# Reshaping a nanobody against nuclear receptor 2C2-associated protein

The surface that this nanobody covers on nuclear receptor 2C2-associated protein is made mostly of loops, with a little helix and strand among them. It mixes exposed hydrophobic side chains with polar groups, acidic residues and a pair of glycines.

The target sequence is: MDNHCRVSSVLQRDVKQFGKQFLFDKNEDTCWNSDQGSSQWITIEFPQNVWVSQIHIQFQGGFSSKACILEGCQKDEEFVKIADFYPEDTNAHQRFTFSEQSVHKLKITFTNSTDLFGRIIVYHLDLHGHK

The starting nanobody, a VHH of 121 residues, is: QVQLVESGGGLVQAGGSLRLSCAASGYTVDDLSSGWFRQAPGKEREGVAAMLSIGGYTLYADSVKGRFTISRDKGKNTVYLQMDSLKPEDTATYYCAAWEDRISPSRGAQWGQGTQVTVSS

Structure prediction before any mutation:
């Protein structure tokens, strides 16, 4: 069962070229490309509670975020902040470790896009931990 | 070799209109993303409008949506910014820029010299 993912926006709603599926396809030539806006986000709902402790993410430099908020929740509960993290504005694969949390849903909010129109571009997103 | 020359700035009363032009040379306006950016005294440069080479998609800052229109003329190799219903808050130096897709304007754009727009109350 695949995780259920949602994103805040897709550039001009062109989901075929820039949709959320490209976050997880392990293809370095495809990406999620958000639309313009002051705040962009990704949510992931797991089929069961999982323990998470690390985010692995790859942006397109110039379309990253100076500040990110990680939130999580249990089933039927409100999101609670887990951590802040601060990516470098490069194409590098980056890893951010935080205290292990058991969650049903996660939300990453990109609060300070490095793009002048507020766009976010992500080639790769992966979550590490255990069940 | 890429050159961008802005024109059309000036002093205008609030509620008025201006049309900025950006004549491009050294490339064809369809080949790169083009856009307009502005910087008021004491503020950081901000995006105003863009026309992306991918898909021909347009972007507008929330503060200018419905008032400003970006367009291009391939025959004249020129990008335009039509500015209507101008407000004193629109007073700034306006810059034309060109950049490749997937390279942020802040990292790899070619910039014009800028043209002043002053909107009096």
């Amino acid at each position: 069962m695949d995780n259920h993912c949602r994103v805040s926006s897709v550039l001009q709603r062109d989901v075929k070229q820039f949709g959320k599926q490209f976050l997880f396809d392990k293809n370095e030539d495809t990406c999620w490309n958000s639309d313009q806006g002051s705040s962009q986000w990704i949510t992931i709902e797991f089929p069961q509670n999982v323990w998470v402790s690390q985010i692995h993410i790859q942006f397109q430099g110039g379309f990253s975020s100076k500040a990110c908020i990680l939130e999580g929740c249990q089933k039927d509960e409100e999101f609670v902040k887990i951590a802040d993290f601060y990516p470098e504005d490069t194409n590098a694969h980056q890893r951010f470790t935080f205290s292990e949390q058991s969650v049903h849903k996660l939300k990453i909010t990109f609060t300070n896009s490095t793009d002048l129109f507020g766009r976010i571009i992500v080639y790769h997103l992966d979550l590490h931990g255990h069940k | 070799q890429v050159q961008l020359v802005e024109s059309g700035g000036g002093l205008v009363q609030a509620g008025g209109s201006l049309r900025l032009s950006c004549a491009a040379s050294g490339y064809t306006v369809d080949d790169l993303s083009s856009g307009w950016f502005r910087q008021a005294p004491g503020k950081e440069r901000e995006g105003v409008a863009a026309m992306l080479s991918i898909g021909g998609y347009t972007l507008y800052a929330d503060s200018v949506k419905g008032r400003f229109t970006i367009s291009r003329d391939k025959g004249k190799n020129t990008v335009y910014l039509q500015m209507d219903s101008l407000k004193p808050e629109d007073t700034a130096t306006y810059y034309c820029a060109a950049w490749e897709d997937r390279i942020s304007p802040s990292r790899g754009a070619q910039w014009g010299q800028g043209t002043q727009v002053t909107v009096s109350s």

Numbering runs sequentially along each chain and follows no antibody scheme. Every structure and binding outcome here is a computational estimate, and none has been measured.

In the starting model, the nanobody's CDR2 and nearby framework cover target residues L11, Q12, D14, F18, Q36, L116 and F117. Its CDR3 reaches the target's Q60 to F63 loop and D89. Each step makes a few substitutions in the reference, meaning the best design so far, and is compared with it. Substitutions are always in the nanobody.

1. With L59Y, S104K and R107K, the predicted complex seems more loosely bound. In the reference, CDR2 residue L59 rests against target Q36 and F117. In CDR3, S104 lies on target G62 and F63, while R107 lies along G61 and G62 and holds D89 by a salt bridge and a hydrogen bond to its backbone. The variant has no reliable pose, so its contacts cannot be read. Lysine keeps arginine's charge but loses its flat, multi-donor tip, which may matter, as may the extra bulk at 59 and 104.

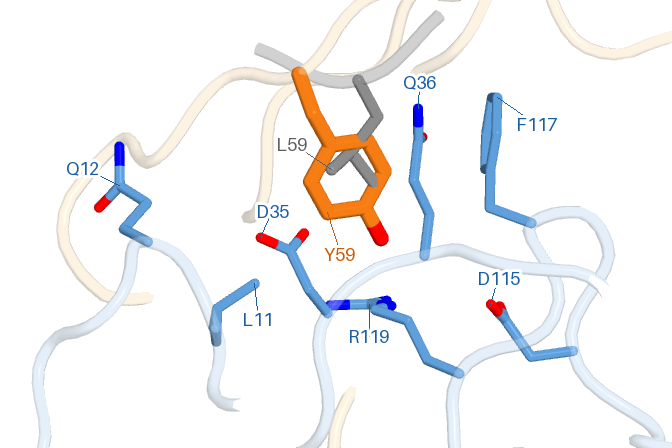
L59Y near target Q36, F117 and R119, with the old side chain in gray, the new one in orange and target residues in blue. In every panel, a dashed line is a polar contact in that particular model; a bond that most other predictions lack is treated as absent in the text.

2. The A50V and R102Y variant is judged equivalent to the reference in predicted binding. Valine at CDR2 position 50 touches target F117, as alanine does. Tyrosine at CDR3 position 102 keeps the backbone hydrogen bond to target Q60 and adds side-chain contact with C31, Q60 and I121. Meanwhile, the nanobody's L59 loses touch with target Q36. An aromatic ring evidently fits at 102, but the pair brings no net gain and is not kept.

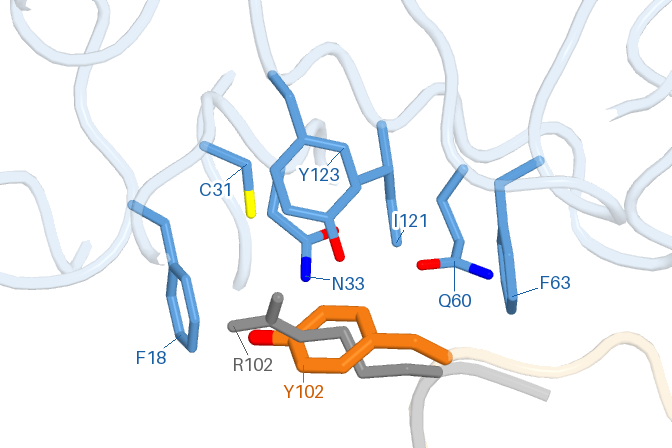
R102Y among target C31, Q60, I121 and Y123.

3. Next come A50M and L52E, and predicted affinity is maintained. Methionine still meets target F117, but glutamate at CDR2 position 52 gives up leucine's contact with target L11, as one might expect of a charge beside a hydrocarbon. Elsewhere, the nanobody's G47 gains a backbone hydrogen bond with target L116 and its W111 settles against the same residue, while its Y60 loses a backbone hydrogen bond to Q36. Gains and losses may cancel, and the reference stays.

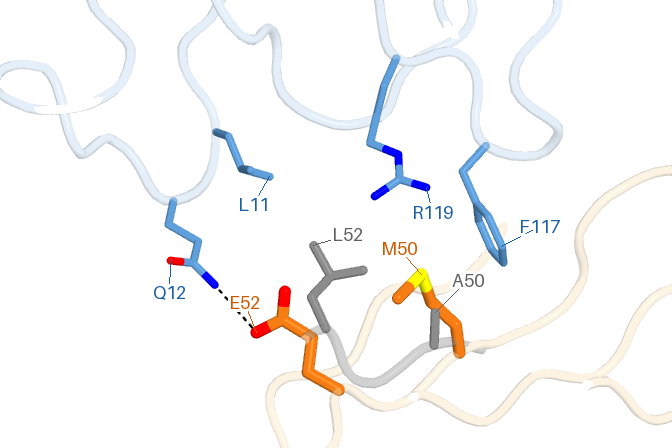
A50M and L52E beside target L11, Q12, F117 and R119.

4. For L52W, R102Q and R107G, the computed result is a loss of binding relative to the reference. No trustworthy pose emerges. Glycine at 107 cannot form the salt bridge to target D89, and tryptophan at 52 puts a large ring where leucine meets target L11. Glutamine could in principle keep the hydrogen bond from 102 to target Q60, since it uses the backbone, but the three effects cannot be separated.

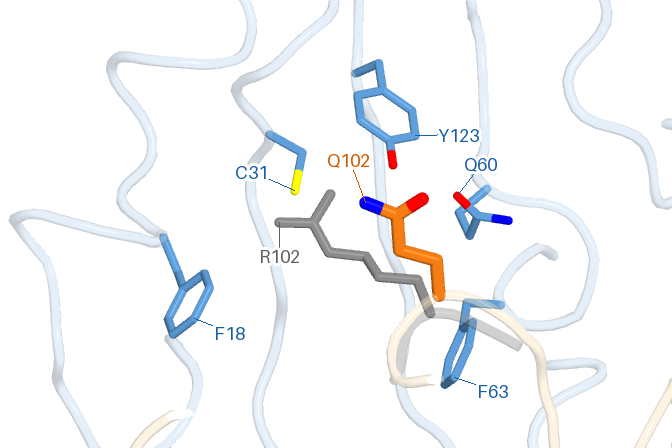
R102Q near target C31, Q60, F63 and Y123.

5. If G55P and E100D are made, the nanobody is expected to bind about equally well. Neither position 55 in CDR2 nor position 100 in CDR3 makes a lasting contact with the target, before or after. Proline restricts the backbone and aspartate shortens an acidic side chain, and together they seem tolerated. Neither is carried forward from this step.

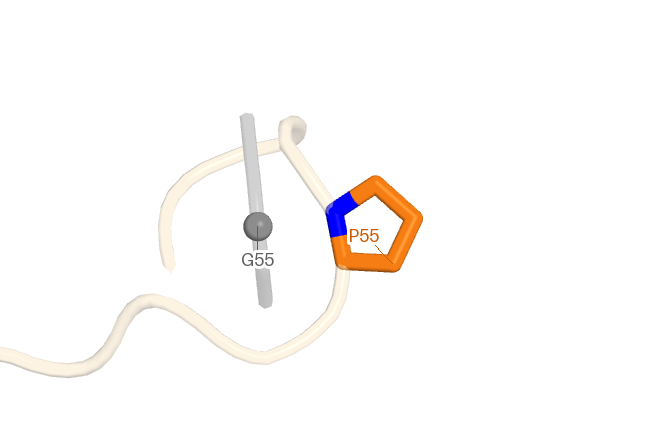
G55P, with no target residue close enough to draw.

6. Predicted affinity after A50F and G55K stands far above that of the reference. Phenylalanine at 50 offers target F117 a whole aromatic ring in place of a methyl group. Lysine at 55, where glycine made no steady contact, forms a salt bridge with target D14. The nanobody's Y57 also gains contact with D14 and its R102 with Y123, while its F37 lets go of F117 and its S104 largely leaves F63. Better hydrophobic cover and a new charge pair are both plausible causes, and this variant cannot apportion the credit. It becomes the reference.

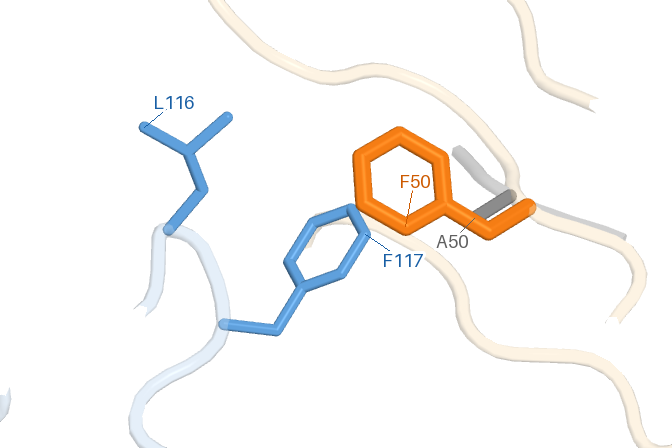
A50F beside target L116 and F117.

7. With S33A, S34T and R102W, the modelled complex seems more tightly bound. The two CDR1 positions have no stable target contact in either form. At 102, arginine lies against target Q60 and Y123 and hydrogen bonds to the latter. Tryptophan trades Y123 for C31 and I121, keeping both the contact with Q60 and the backbone hydrogen bond to it. The nanobody's F50 now reaches target L116 too. A broad ring plausibly suits the nonpolar C31 and I121, although tyrosine reaches the same residues in step 2 without a net gain, and the CDR1 changes may help indirectly. All three substitutions enter the reference.

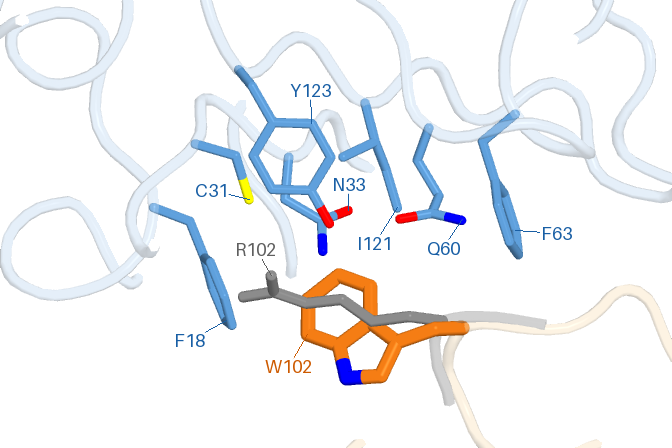
R102W among target C31, Q60, I121 and Y123.

8. The D101F and R107W variant is judged far worse than the reference in predicted binding. CDR3 residue D101 only grazes target F63, whereas R107 supplies the salt bridge to target D89. Tryptophan has no positive charge to replace it, and a phenylalanine at 101 might disturb the loop. The model cannot place this variant with confidence, so both explanations are inferences.

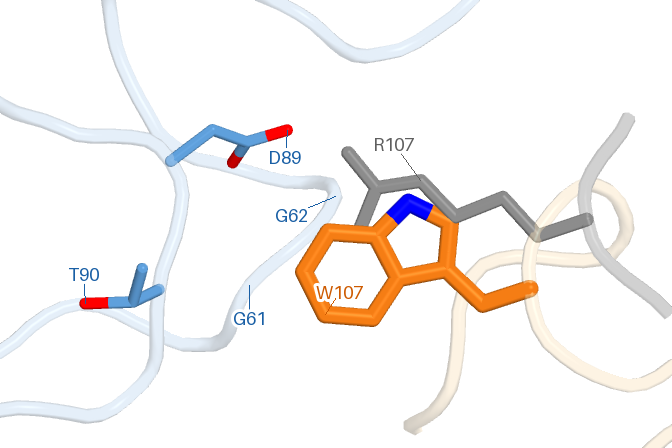
R107W near target G61, G62, D89 and T90.

9. Next are L59D and R107K, and predicted affinity worsens sharply. In the reference, L59 sits against target Q36, F117 and R119. Aspartate might seem a good partner for R119, but it also puts a charge beside the F117 ring and removes hydrophobic surface. Lysine at 107 could in principle still pair with target D89. No dependable pose shows either pairing. Every replacement of R107 so far accompanies a loss, though always alongside other substitutions.

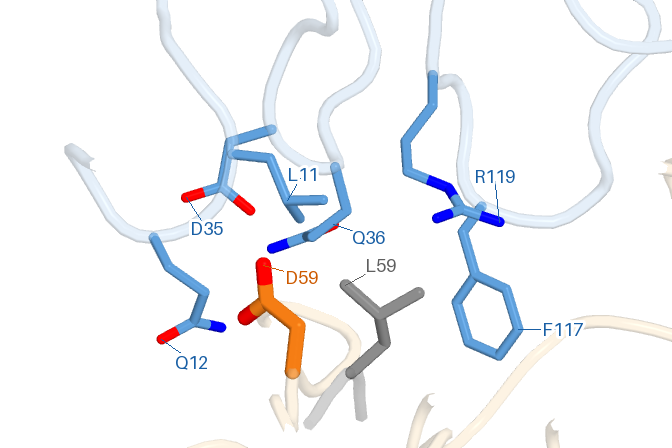
L59D near target Q36, F117 and R119.

10. For L52S, T58Y and W102Y, the computed result is a large loss of binding against the reference. Serine is probably too small and polar to cover target L11 as L52 does. CDR2 residue T58 bonds to target Q12 through its backbone, and a bulky tyrosine could shift that backbone. Tyrosine at 102 is accommodated in step 2, which casts some suspicion on the CDR2 changes, but the variant's pose is too uncertain to tell.

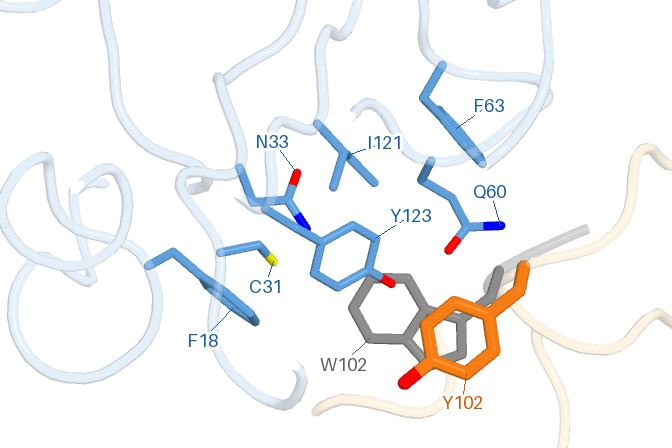
W102Y, overlaid on the reference pose, near target C31, Q60, I121 and Y123.

11. If K55M, Y57R and S104N are made, the nanobody is expected to bind far worse. In the reference, K55 forms a salt bridge with target D14 and a hydrogen bond with Q17. Y57, also in CDR2, lies across target L11, Q12 and D14 and hydrogen bonds to D14. S104 only brushes target F63. Methionine removes the charge at 55, and arginine at 57 offers a new charge at the price of the ring. With no credible pose, the likeliest reading is that the arrangement around D14 needs more than a positive charge somewhere nearby.

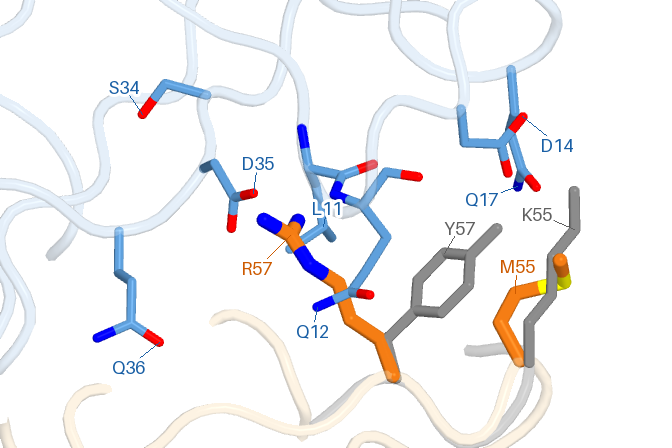
Y57R and K55M, overlaid on the reference pose, near target L11, Q12, D14 and Q17.

12. Predicted affinity after F50A and W102G stands far below that of the reference. Alanine keeps some contact with target F117 but loses L116. Glycine loses C31, I121 and the backbone hydrogen bond to Q60, and only skims Q60 and F63. The nanobody's F37 returns to F117 and its S104 engages G62, but its I54 leaves F18 and its K55 loses both D14 and Q17. Since that lysine is still present, the two rings may together help seat the nanobody so that its other contacts can form.

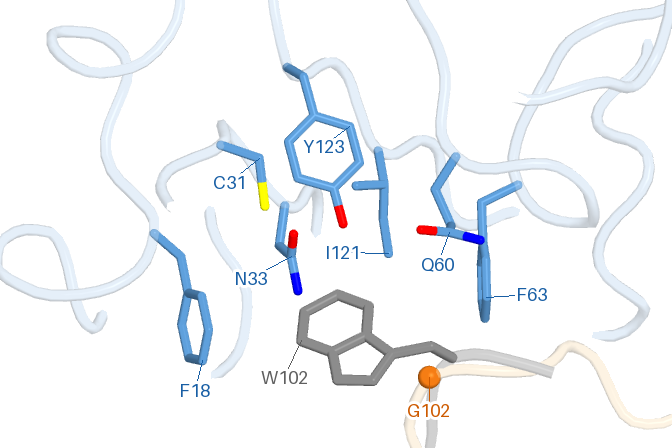
W102G among target C31, Q60, F63 and I121.

13. With I54T and L59I, the predicted complex seems more loosely bound. Threonine at CDR2 position 54 still touches target F18, and isoleucine at 59 still touches Q36, F117 and R119, so the contacts do not explain the drop. Threonine offers less nonpolar surface, and isoleucine branches closer to the backbone than leucine. Either could give a poorer fit with the same neighbors.

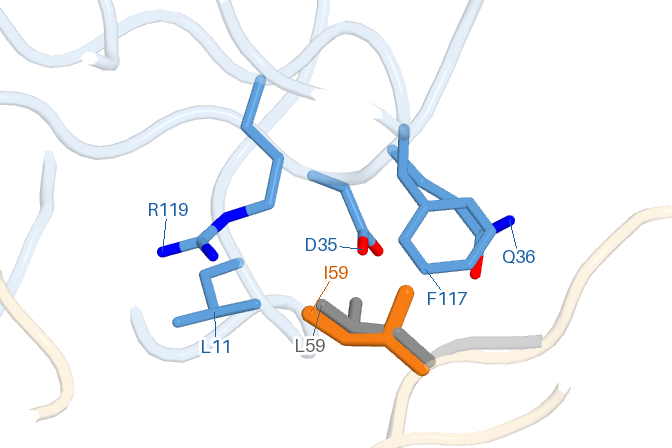
L59I beside target Q36, F117 and R119.

14. The I54W and T58S variant is judged worse than the reference in predicted binding. Tryptophan keeps target F18 and adds Q17, while serine preserves the backbone hydrogen bond to Q12. However, the nanobody's K55 loses its hydrogen bond to Q17, and its W102 gains target L11 but leaves C31. The larger ring at 54 may win its extra contact by displacing useful ones, although T58S could also contribute.

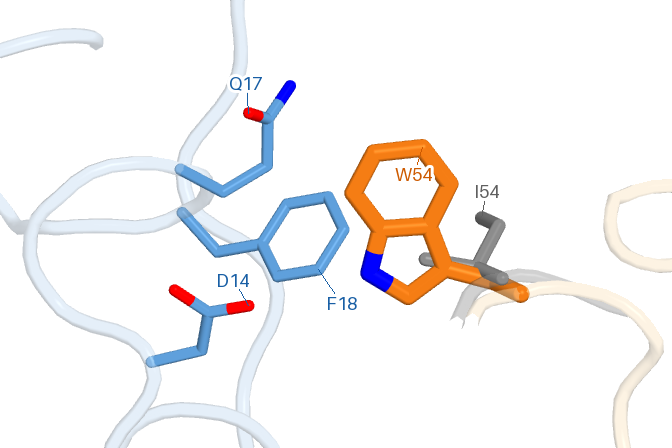
I54W beside target D14, Q17 and F18.

15. Next come L52Q and D101V, and predicted affinity worsens greatly, with no convincing pose. Glutamine puts a polar amide where L52 meets target L11, and valine removes an acid that has only glancing contact with target F63. Polarity at 52 is an incomplete explanation, because glutamate there is tolerated alongside A50M in step 3. D101 may have a role in shaping CDR3 that its target contacts do not reveal.

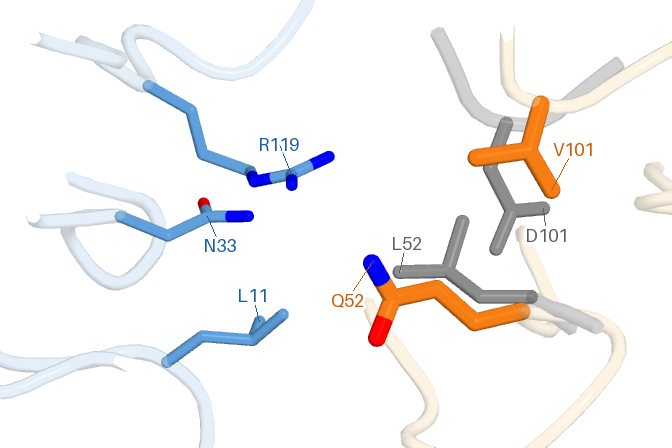
L52Q and D101V, overlaid on the reference pose, with target L11, N33 and R119.

16. For Y57S and P105R, the computed result is a large loss of binding relative to the reference. Serine keeps a hydroxyl but lacks the ring that spans target L11, Q12 and D14 and carries that hydroxyl out to D14. CDR3 residue P105 has only marginal contact with target L116, but replacing a proline may loosen the loop. The variant cannot be reliably positioned, so either change could be responsible.

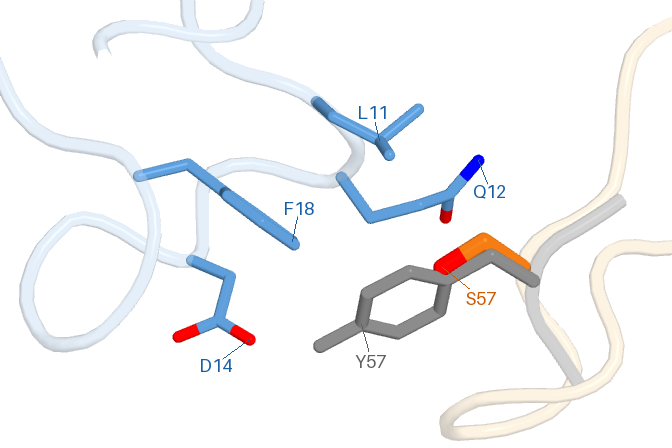
Y57S, overlaid on the reference pose, near target L11, Q12, D14 and F18.

17. If L52H and L59V are made, the nanobody is expected to bind far worse. Histidine sets a polar ring in place of the leucine that meets target L11, and valine shortens the side chain that reaches Q36, F117 and R119. The binding geometry becomes uncertain. Valine and isoleucine both branch next to the backbone and both accompany losses at 59, hinting that leucine's shape matters as well as its hydrophobicity.

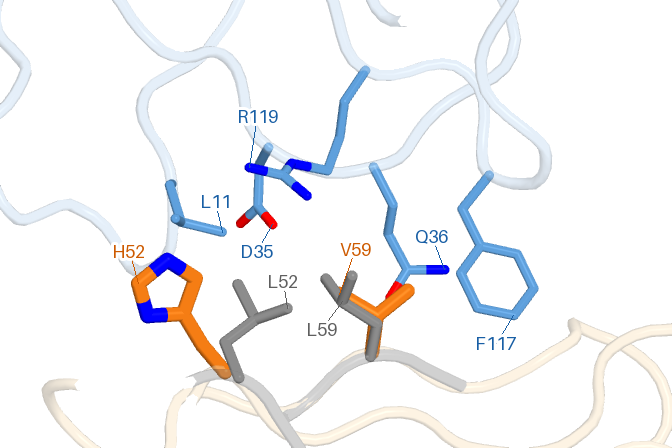
L59V and L52H, overlaid on the reference pose, near target L11, Q36, F117 and R119.

18. Predicted affinity after D31E and E100D stands above that of the reference. Both substitutions keep a negative charge, lengthening a side chain in CDR1 and shortening one in CDR3. Neither position holds a steady contact with the target before or after, so the contacts leave the gain unexplained. An effect on loop shape is possible. E100D also appears in the neutral step 5, with a different partner and background, so neither change can be singled out. Both are kept.

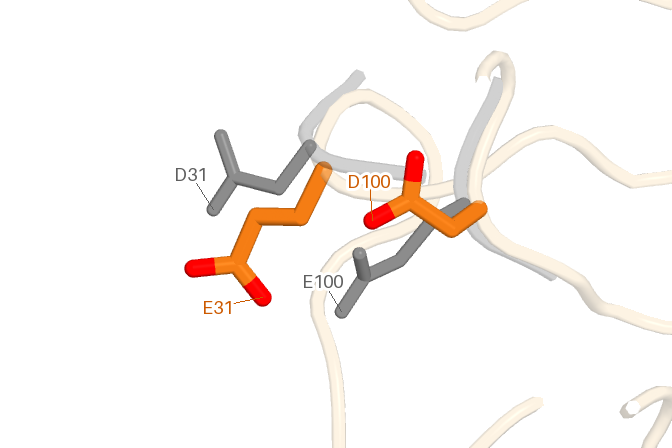
D31E and E100D, with no target residue close enough to draw.

The design from step 18 is the best overall. It carries D31E, S33A, S34T, A50F, G55K, E100D and R102W, has a confidently modelled interface, and is predicted to bind far better than the starting nanobody.

Its sequence is: QVQLVESGGGLVQAGGSLRLSCAASGYTVDELATGWFRQAPGKEREGVAFMLSIKGYTLYADSVKGRFTISRDKGKNTVYLQMDSLKPEDTATYYCAAWDDWISPSRGAQWGQGTQVTVSS

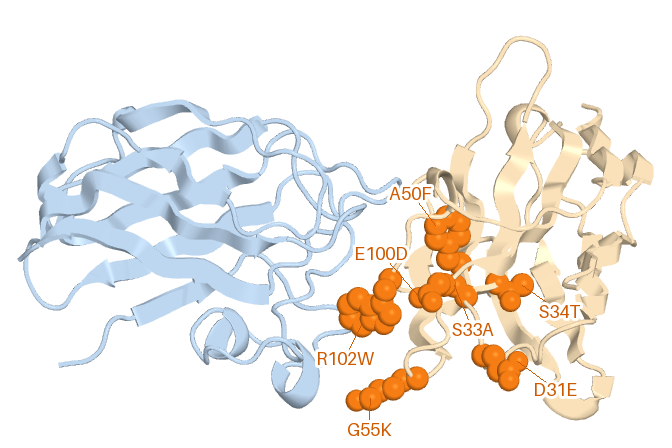
The final complex, with the target in pale blue, the nanobody in pale orange and side chains that differ from the start as orange spheres.

For this target, the predictions favor large aromatic side chains at two sites: F50 against target L116 and F117, supported by framework residues F37 and A61, and W102 against target C31, Q60 and I121. They also favor a positive partner for each of two target acids, with K55 for D14 and R107 for D89. Y57 combines a ring over target L11 and Q12 with a hydrogen bond to D14. Medium-sized aliphatic side chains suit the rest, with L52 at target L11, I54 at F18, and L59 at Q36, F117 and R119. The backbones of T58, Y60 and W102 add hydrogen bonds to target Q12, Q36 and Q60.

The predictions argue against stripping the rings from 50 and 102 together, against replacing Y57, L59 or R107 even with similar residues, and against a polar or much bulkier residue at 54. They also suggest caution at 52 and 101. Because every step changes several residues at once, these preferences are better supported as a set than one position at a time.